Recognition of a helical face on UPF0102 protein NLF92_03020

A helix offers a binder a convex surface on which nonpolar and polar groups lie side by side. The site considered here, on UPF0102 protein NLF92_03020 from Alteromonadaceae, is mostly helical, with aromatic and aliphatic side chains set among glutamines, arginines and a lysine. The chemical problem is to cover the hydrocarbon while leaving the polar groups either a partner or access to water. The binder is a helical miniprotein of 65 residues. Every structure and every effect on binding described here is computed, and none is measured.

Target sequence: MAQNNAQFAYARGLLVEQKVARYLQSKGLILVTQNFSAKCGEIDLVMRDKATWVFVEVKYRKKGSHGTALEQFTAQKRRKLTAAIYVFMAKYNLNPNHVEHRIDLVAIDGNKARWLTSI

Starting binder sequence: QPTLEERLRAFRRLLERNLGVDLSPEQVRRIFARFNPAYVKSGGAEPSALTPDRIVELLAREMAQ

Here is the predicted structure of the unmutated complex.
């Protein structure tokens, strides 16, 4: 029986993000915060890889989806994410010129995770 | 009768136990509200459509696909 996809979409997004956070933690990253939100955009996960701040975009791919997760990460989405990163860094008193940071993408395809670093 | 806050705490514990996730209280509230909008909007005065247990069961099935 089909379930109400709109009703589940928000919950599924948060649950997938938590699974990704645990996956990245198993790879040695440290979770700092989830779902940082600013007027200009959002950050799904904020992680640390040793001294580097890692801002993670999480994408859940449904079976039969068109295009790769990277192709779905449009220039507009990247600009909004970058703006939110600068708000985050300002709020947490991090100097972008002195603090290493990167953007990663984690695509979930069923039980498989694809981790694309430094996108 | 359990308060809205008591139900949200129970829901958070069920999510952790059954789905292995540790969501913030705000995230838990937002999920619960999507399944029980009148209940949450009324602060618990209206009847809820779905119990925490039922929501967790539905989410577990969704995530298993």
């Amino acid at each position: 029986m089909a379930q109400n996809n709109a009703q589940f979409a928000y919950a599924r997004g948060l649950l997938v993000e938590q699974k990704v956070a645990r996956y990245l933690q198993s790879k040695g990253l440290i979770l700092v915060t989830q779902n940082f939100s600013a007027k200009c955009g959002e950050i799904d996960l904020v992680m640390r890889d040793k001294a580097t701040w890692v801002f993670v975009e999480v994408k859940y791919r449904k079976k039969g989806s068109h295009g790769t997760a990277l192709e779905q990460f449009t220039a507009q989405k990247r600009r909004k994410l970058t703006a939110a990163i600068y708000v985050f860094m300002a709020k947490y008193n991090l100097n972008p010129n002195h603090v290493e940071h990167r953007i990663d993408l984690v695509a979930i395809d069923g039980n498989k995770a694809r981790w694309l670093t430094s996108i | 009768q359990p308060t809205l806050e008591e139900r949200l705490r129970a829901f958070r514990r069920l999510l952790e136990r059954n789905l292995g996730v540790d969501l913030s209280p705000e995230q838990v509230r937002r999920i619960f509200a999507r399944f029980n909008p009148a209940y949450v909007k009324s602060g618990g005065a209206e009847p809820s459509a779905l119990t925490p247990d039922r929501i967790v069961e539905l989410l577990a099935r969704e995530m298993a696909q």

In the starting model, binder helix 2 lies against target Q7, F8, Y10, A11 and L14, while helix 4 meets target F8, A11, R12 and L15. The end of helix 1 and the loop after it reach target L15, Q18, K19 and R22. All mutations are in the binder. Each trial is made on, and compared with, the working design, meaning the best design up to that point.

1. V21F is predicted to be deleterious. Binder V21 sits in the loop after helix 1, against target L15 and Q18. Phenylalanine keeps the nonpolar character but adds a broad, rigid ring, and the variant cannot be placed on the target with confidence. The ring may fit poorly among the neighbours it has in this sequence. The starting sequence remains the working design.

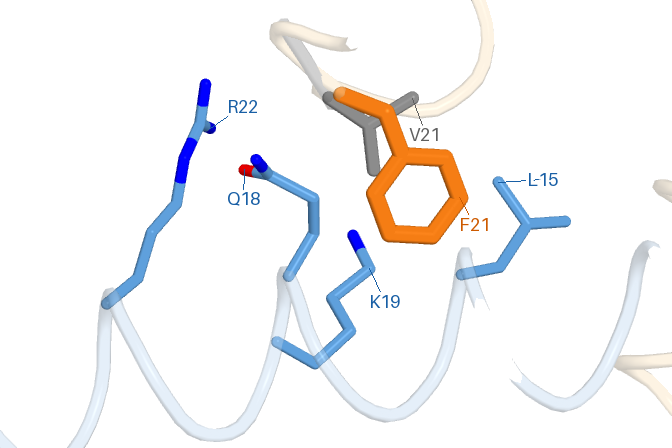
V21F laid onto the earlier pose near target L15, Q18, K19 and R22, with the old side chain gray, the new one orange and target residues blue. In every panel, a dashed line is a polar contact in that particular model; only those that persist from model to model count as bonds in the text.

2. For A38P, the predicted effect is negative. Binder A38, in helix 3, makes no steady contact with the target, yet the variant has no dependable binding geometry. No lost contact explains this. Proline restricts the backbone and lacks an amide hydrogen, so a change in the binder's own shape is possible. Alanine stays.

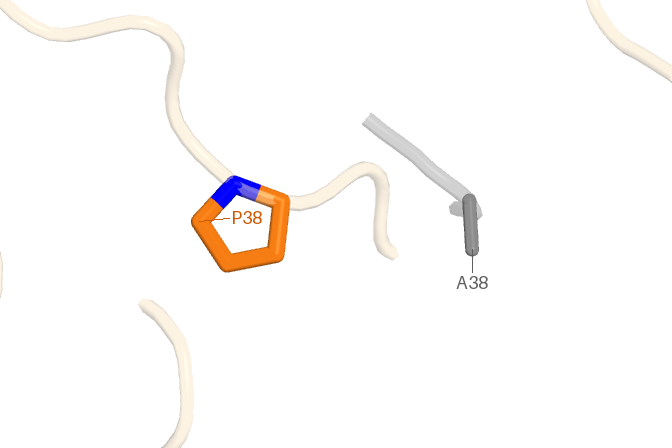
A38P laid onto the earlier pose, with no target residue close enough to be drawn.

3. L59R is predicted to be harmful. From helix 4, binder L59 covers target F8, A11 and L15, an entirely nonpolar patch. Arginine would bring a longer chain and a charge to a surface that cannot solvate it, which may be why the modelled complex becomes uncertain. Leucine is retained.

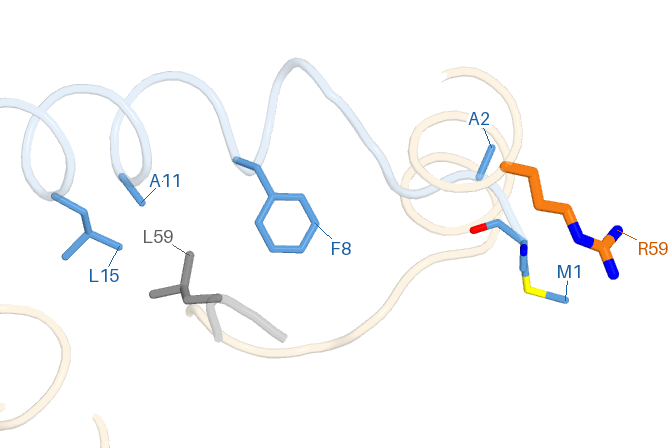
L59R laid onto the earlier pose, with target residues including F8, A11 and L15.

4. The combination V21A/Q27L/R34M/R61F is predicted to be strongly deleterious. Binder V21 had rested on target L15 and Q18, and in helix 2, Q27 had met target L14 and R34 target Y10. Binder R61, in helix 4, had no regular partner on the target. The mutations shrink one nonpolar contact and make three polar side chains hydrophobic. No reliable pose results, and the loss cannot be assigned to any one of them. The set is dropped.

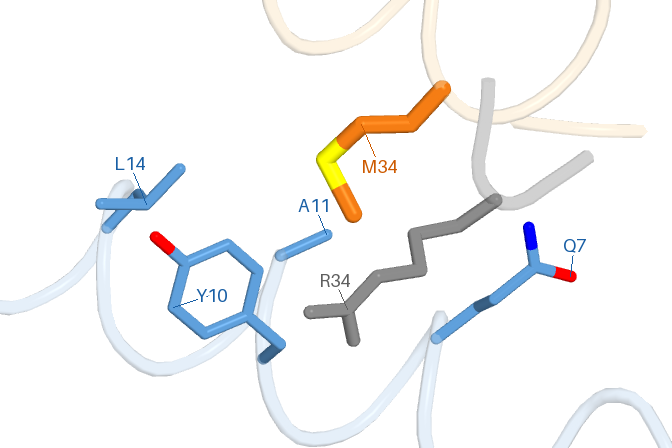
R34M with target Q7, Y10, A11 and L14.

5. V21P/P47K/L50A/L58A has a negative predicted effect. Binder P47 and L50 are loop residues without steady target contacts, whereas V21 touches target L15 and Q18, and L58 in helix 4 touches target F8. Alanine at 58 would cover less of that ring, and adding one proline while removing another could reshape both loops. The variant's placement is too uncertain to distinguish these possibilities, and the working design is unchanged.

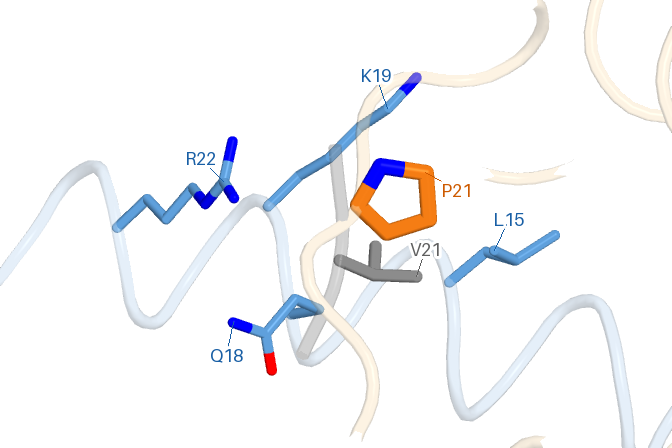
V21P with target L15, Q18, K19 and R22.

6. D22S/R30A/L58K/E62K is predicted to be harmful. In the working design, the backbone of loop residue D22 hydrogen-bonds to target Q18, binder R30 lies on target Y10, L58 on target F8, and E62 forms a salt bridge with target R12. Lysine at 62 would turn that attraction into repulsion, and lysine at 58 would put a charge by the target's ring. Either could contribute, but neither is isolated, and no clear binding mode emerges. None of the mutations is kept.

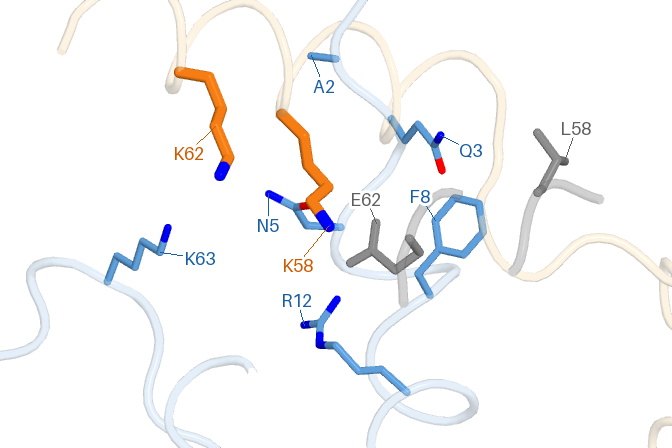
E62K and L58K laid onto the earlier pose, with target residues including F8 and R12.

7. N18R/V21F/L23I/E62D is predicted to be beneficial. Binder F21 keeps the contacts with target L15 and Q18 and also reaches target K19, while I23 adds target L15 to its contact with Q18. The shorter D62 preserves the salt bridge to target R12 and now lies against target F8. Position 18, in binder helix 1, has no steady target contact before or after. The loop's backbone hydrogen bonds also rearrange: binder D22 switches from target Q18 to R22, S24 takes up target Q18, and binder L19 loses its bond to target K19. Binder Q27 moves from target L14 to Q18. Since V21F alone was unfavourable in trial 1, its value appears to depend on the accompanying mutations, perhaps through a reseating of the loop. All four enter the working design.

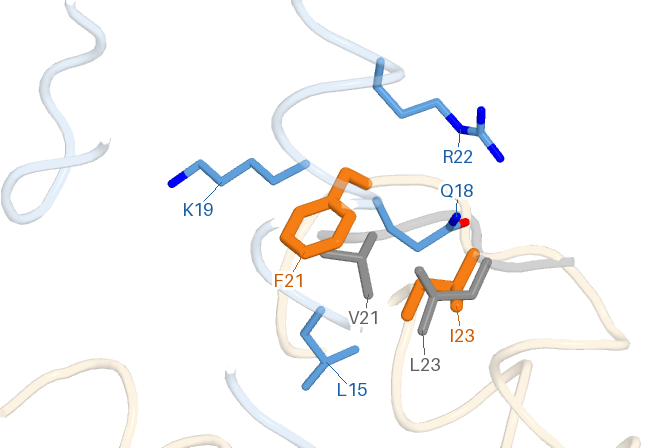
V21F and L23I, with the old binder laid onto the new pose, near target L15, Q18, K19 and R22.

8. For D22S/I23Q/R30P/L59F, the predicted effect is strongly negative. Binder D22 had engaged target R22, I23 had covered target L15 and Q18, and L59 had met target F8 and A11. Binder R30 had come to lie on target L14, with a hydrogen bond to target N35. The variant makes a nonpolar loop contact polar, puts proline into helix 2 and enlarges a side chain in helix 4. Any of these could account for the lack of a credible pose, and the set is discarded.

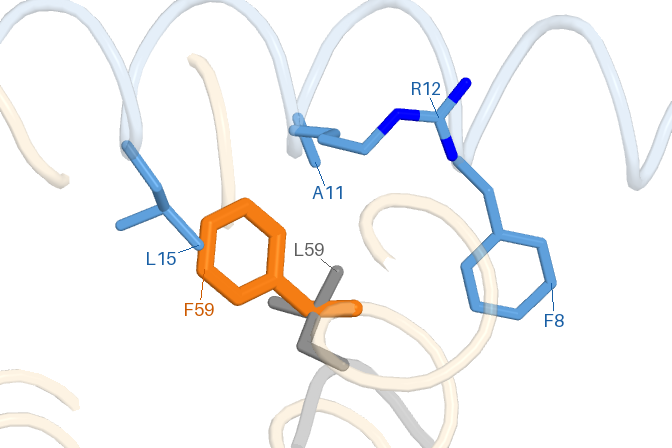
L59F laid onto the earlier pose, with target F8, A11, R12 and L15.

9. I31L is predicted to be highly deleterious. Binder I31 projects from helix 2 onto target A11, L14 and L15. Leucine has the same atoms but branches one carbon farther from the backbone, and with it the complex is no longer well defined. The likely inference is that this patch selects for shape as well as hydrophobicity. Isoleucine stays.

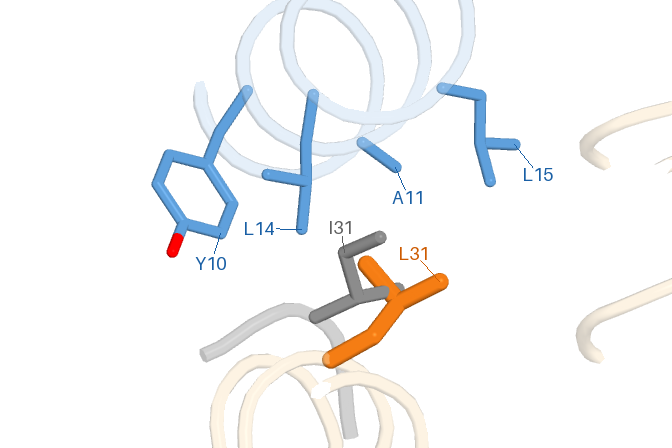
I31L with target Y10, A11, L14 and L15.

10. The reversion F21V is predicted to be harmful. Valine still touches target L15, Q18 and K19, so the differences show up around it. Binder L19 leaves target L15, and the backbone hydrogen bonds from binder D22 to target R22 and from S24 to target Q18 disappear, although binder I31 gains target Y10. This isolates a contribution from phenylalanine in the present sequence, in contrast to trial 1. The ring may hold the loop where its backbone can pair with the target. F21 is retained.

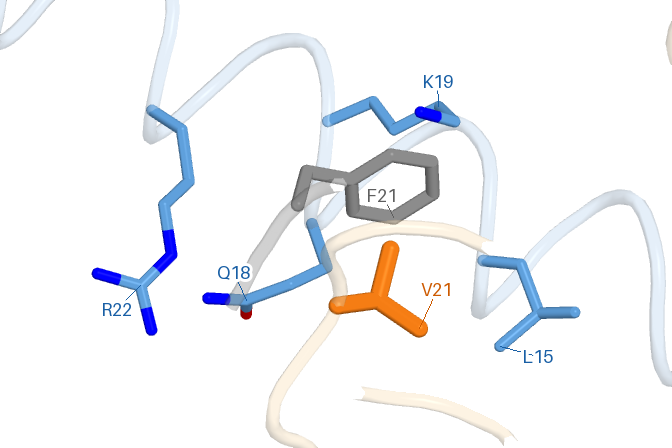
F21V with target L15, Q18, K19 and R22.

11. L59F, now on its own, has a large negative predicted effect. Binder L59 lies against target F8 and A11. Phenylalanine might seem a natural partner for another aromatic ring, but the variant finds no convincing position on the target. Together with L59R, this suggests a space suited to a compact aliphatic side chain. The mutation could have sufficed for the loss in trial 8, though that does not clear its companions. Leucine remains.

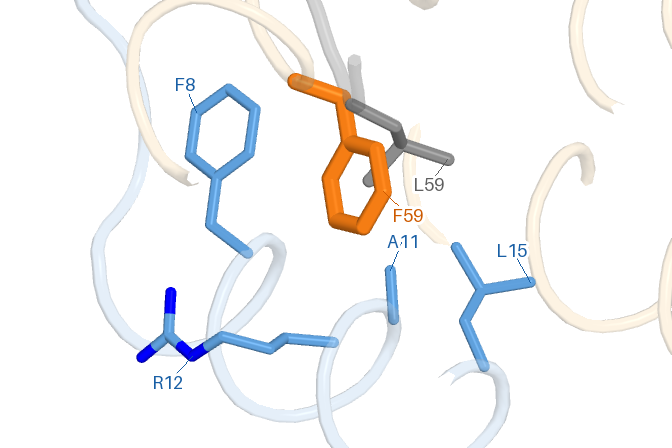
L59F with target F8, A11, R12 and L15.

12. F35Y is predicted to be very harmful. Binder F35, in helix 2, rests on target Q7, F8 and A11. Tyrosine adds only a hydroxyl, yet the binding geometry becomes unreliable. That group may crowd its neighbours or be shielded from water without finding a hydrogen-bond partner. The working design keeps phenylalanine.

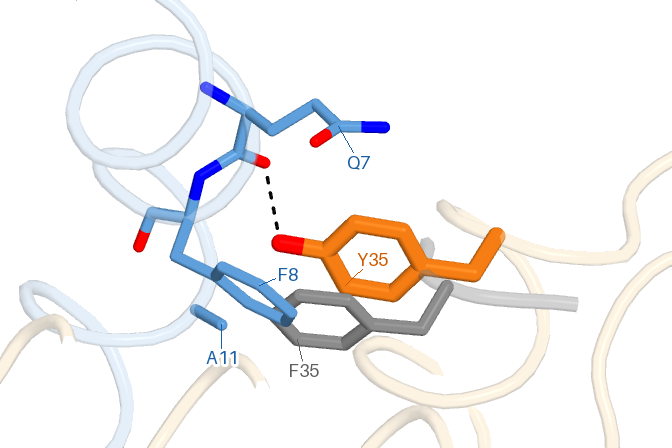
F35Y with target Q7, F8 and A11.

13. M63W is predicted to be helpful. Near the end of helix 4, binder M63 touches only target L15 in the working design. Tryptophan keeps that contact and extends to target V16 and K19, while binder L59 loses touch with target A11. The broad indole plausibly covers both the aliphatic residues and the hydrocarbon stem of the lysine, and there seems to be room for it at this edge of the interface. W63 is carried forward.

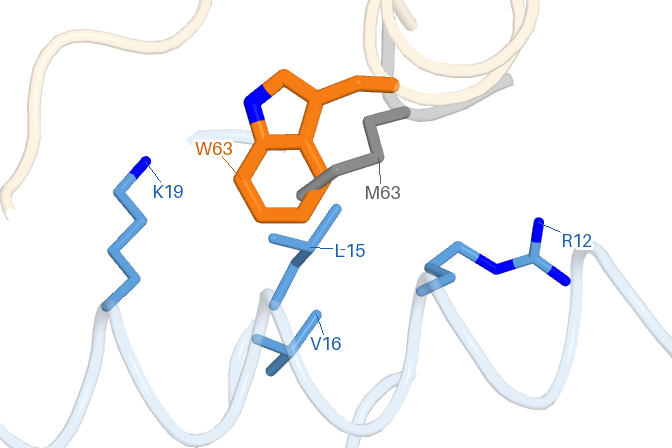
M63W with target R12, L15, V16 and K19.

14. D53E is predicted to be neutral. Neither side chain at this position in binder helix 4 makes a steady target contact. The mutation preserves the charge and adds one methylene, so little change is a reasonable result. The working design keeps D53.

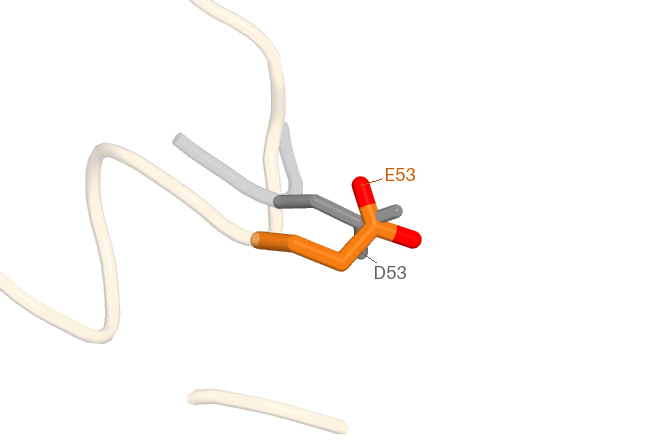
D53E, with no target residue close enough to be drawn.

15. The predicted effect of I23D is strongly negative. Binder I23 lies in the loop against target L15 and Q18. Aspartate removes hydrocarbon and introduces a carboxylate that is costly to take out of water, and the binder can no longer be positioned with confidence. The nearby target R22 evidently offers too little compensation. The position appears to need a nonpolar residue, and isoleucine is kept.

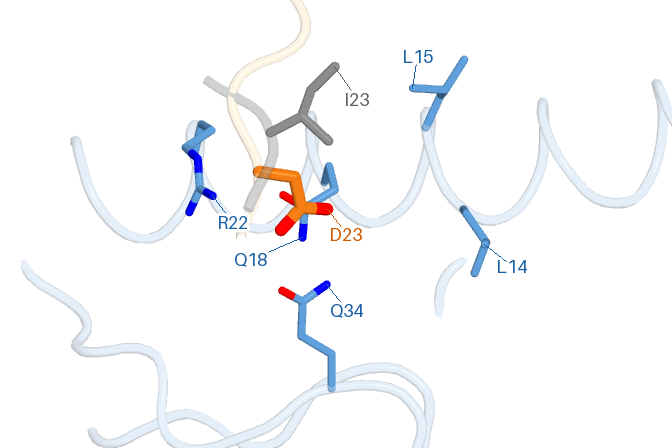
I23D laid onto the earlier pose, with target residues including L15, Q18 and R22.

16. F21G/D22S/G43I/D62E is predicted to be severely deleterious. Binder F21 had covered target L15, Q18 and K19, D22 had engaged target R22, and D62 had met target F8 and R12. Binder G43 lies in a loop with no steady target contact. Given trial 10, removing the ring at 21 is a reasonable suspect, especially as glycine also loosens the backbone. With simultaneous mutations and no trustworthy pose, however, the cause stays open. The working design stands.

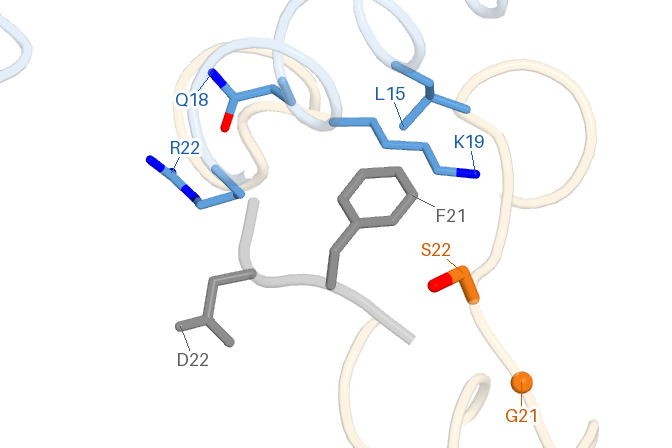
F21G and D22S laid onto the earlier pose, with target L15, Q18, K19 and R22.

17. F21W is predicted to be markedly harmful. Binder F21 fits against target L15, Q18 and K19, whereas the tryptophan variant yields no settled complex. With valine also less favourable in this loop, the site seems to have a preferred size, set partly by the surrounding binder residues. The indole that suits position 63 is probably too bulky here, so F21 stays.

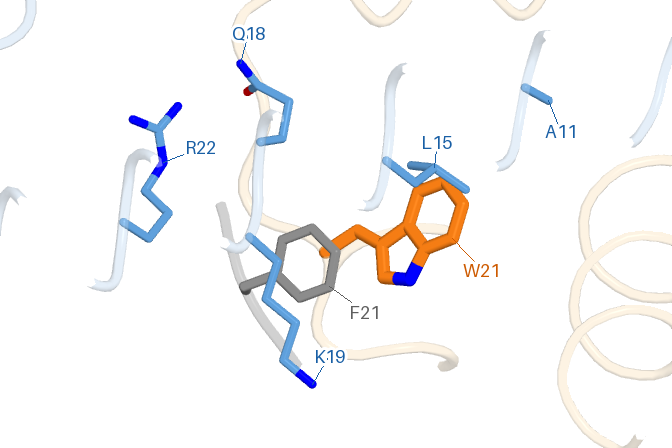
F21W with target A11, L15, Q18, K19 and R22.

18. For I55L, the predicted effect is positive. This residue in binder helix 4 has no steady target contact in either form, and the contacts do not explain the gain. Leucine generally favours helices more than isoleucine does, and it may also pack differently within the binder, so an indirect effect is conceivable. L55 joins the working design.

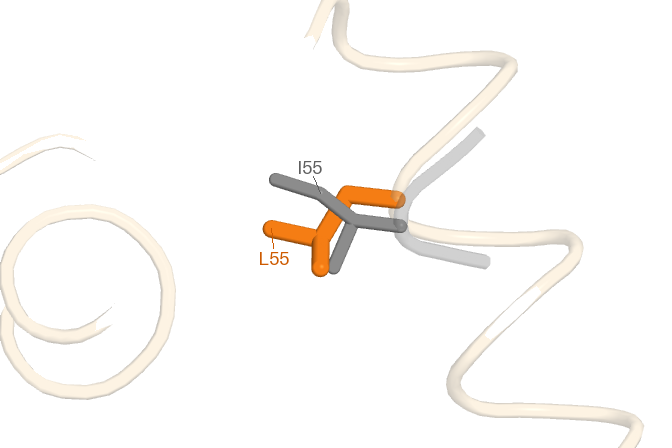
I55L, with no target residue close enough to be drawn.

19. L58F is predicted to be deleterious. Both side chains reach target F8 from helix 4. With phenylalanine, binder F35 gains target A11 and D62 gains a backbone hydrogen bond with target R12, but binder F21 loses target L15 and D62 loses target F8. The larger residue may shift the binder enough to weaken packing elsewhere, at a cost that the new contacts do not repay. Leucine is retained.

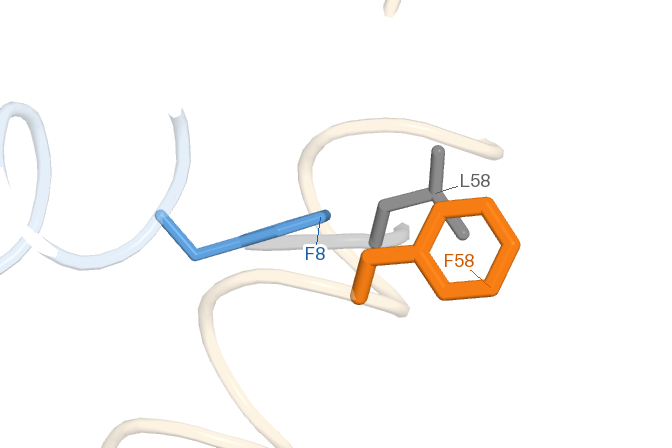
L58F with target F8.

The best design overall is the one reached in trial 18, which carries N18R/V21F/L23I/I55L/E62D/M63W. Its predicted binding is far better than that of the starting design, and its interface is modelled with confidence.

Final binder sequence: QPTLEERLRAFRRLLERRLGFDISPEQVRRIFARFNPAYVKSGGAEPSALTPDRLVELLARDWAQ

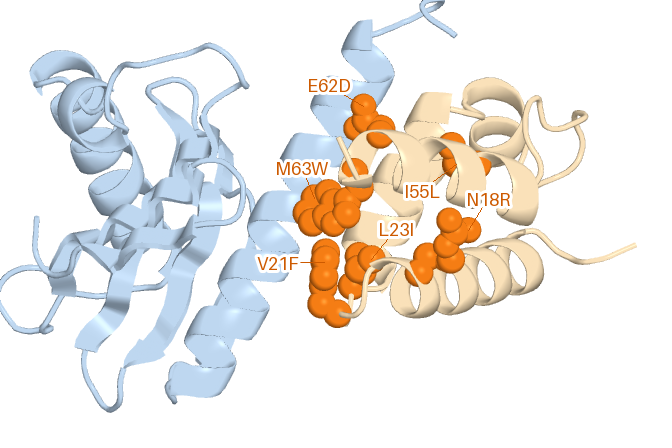
The whole final complex, with the target pale blue, the binder pale orange and the side chains that differ from the start shown as orange spheres.

For this target, the predictions favour closely fitted nonpolar side chains along the stripe formed by target F8, A11, L14 and L15. Binder I31 covers target A11, L14 and L15 and is preferred even to its isomer. Around target F8, the favoured residues are phenylalanine at binder position 35 and leucines at 58 and 59. Farther along, a nonpolar residue at 23 and phenylalanine at 21 cover target L15 and Q18, although that phenylalanine is favoured only in the context established in trial 7. Position 63 is where a large ring does best, with tryptophan spanning target R12, L15, V16 and K19 in the final model. Behind the interface, leucine is preferred to isoleucine at 55.

Polar contacts border this stripe. The favoured designs keep an acid at binder position 62 opposite target R12, and backbone hydrogen bonds from binder D22 and S24 to target R22 and Q18, though no single mutation tests these directly. The predictions argue against aspartate at 23, arginine at 59, a hydroxyl on the ring at 35, phenylalanine at 58 or 59, tryptophan at 21 and proline at 38. They favour matching each side chain to the shape of its site, with extra bulk only where there is room for it.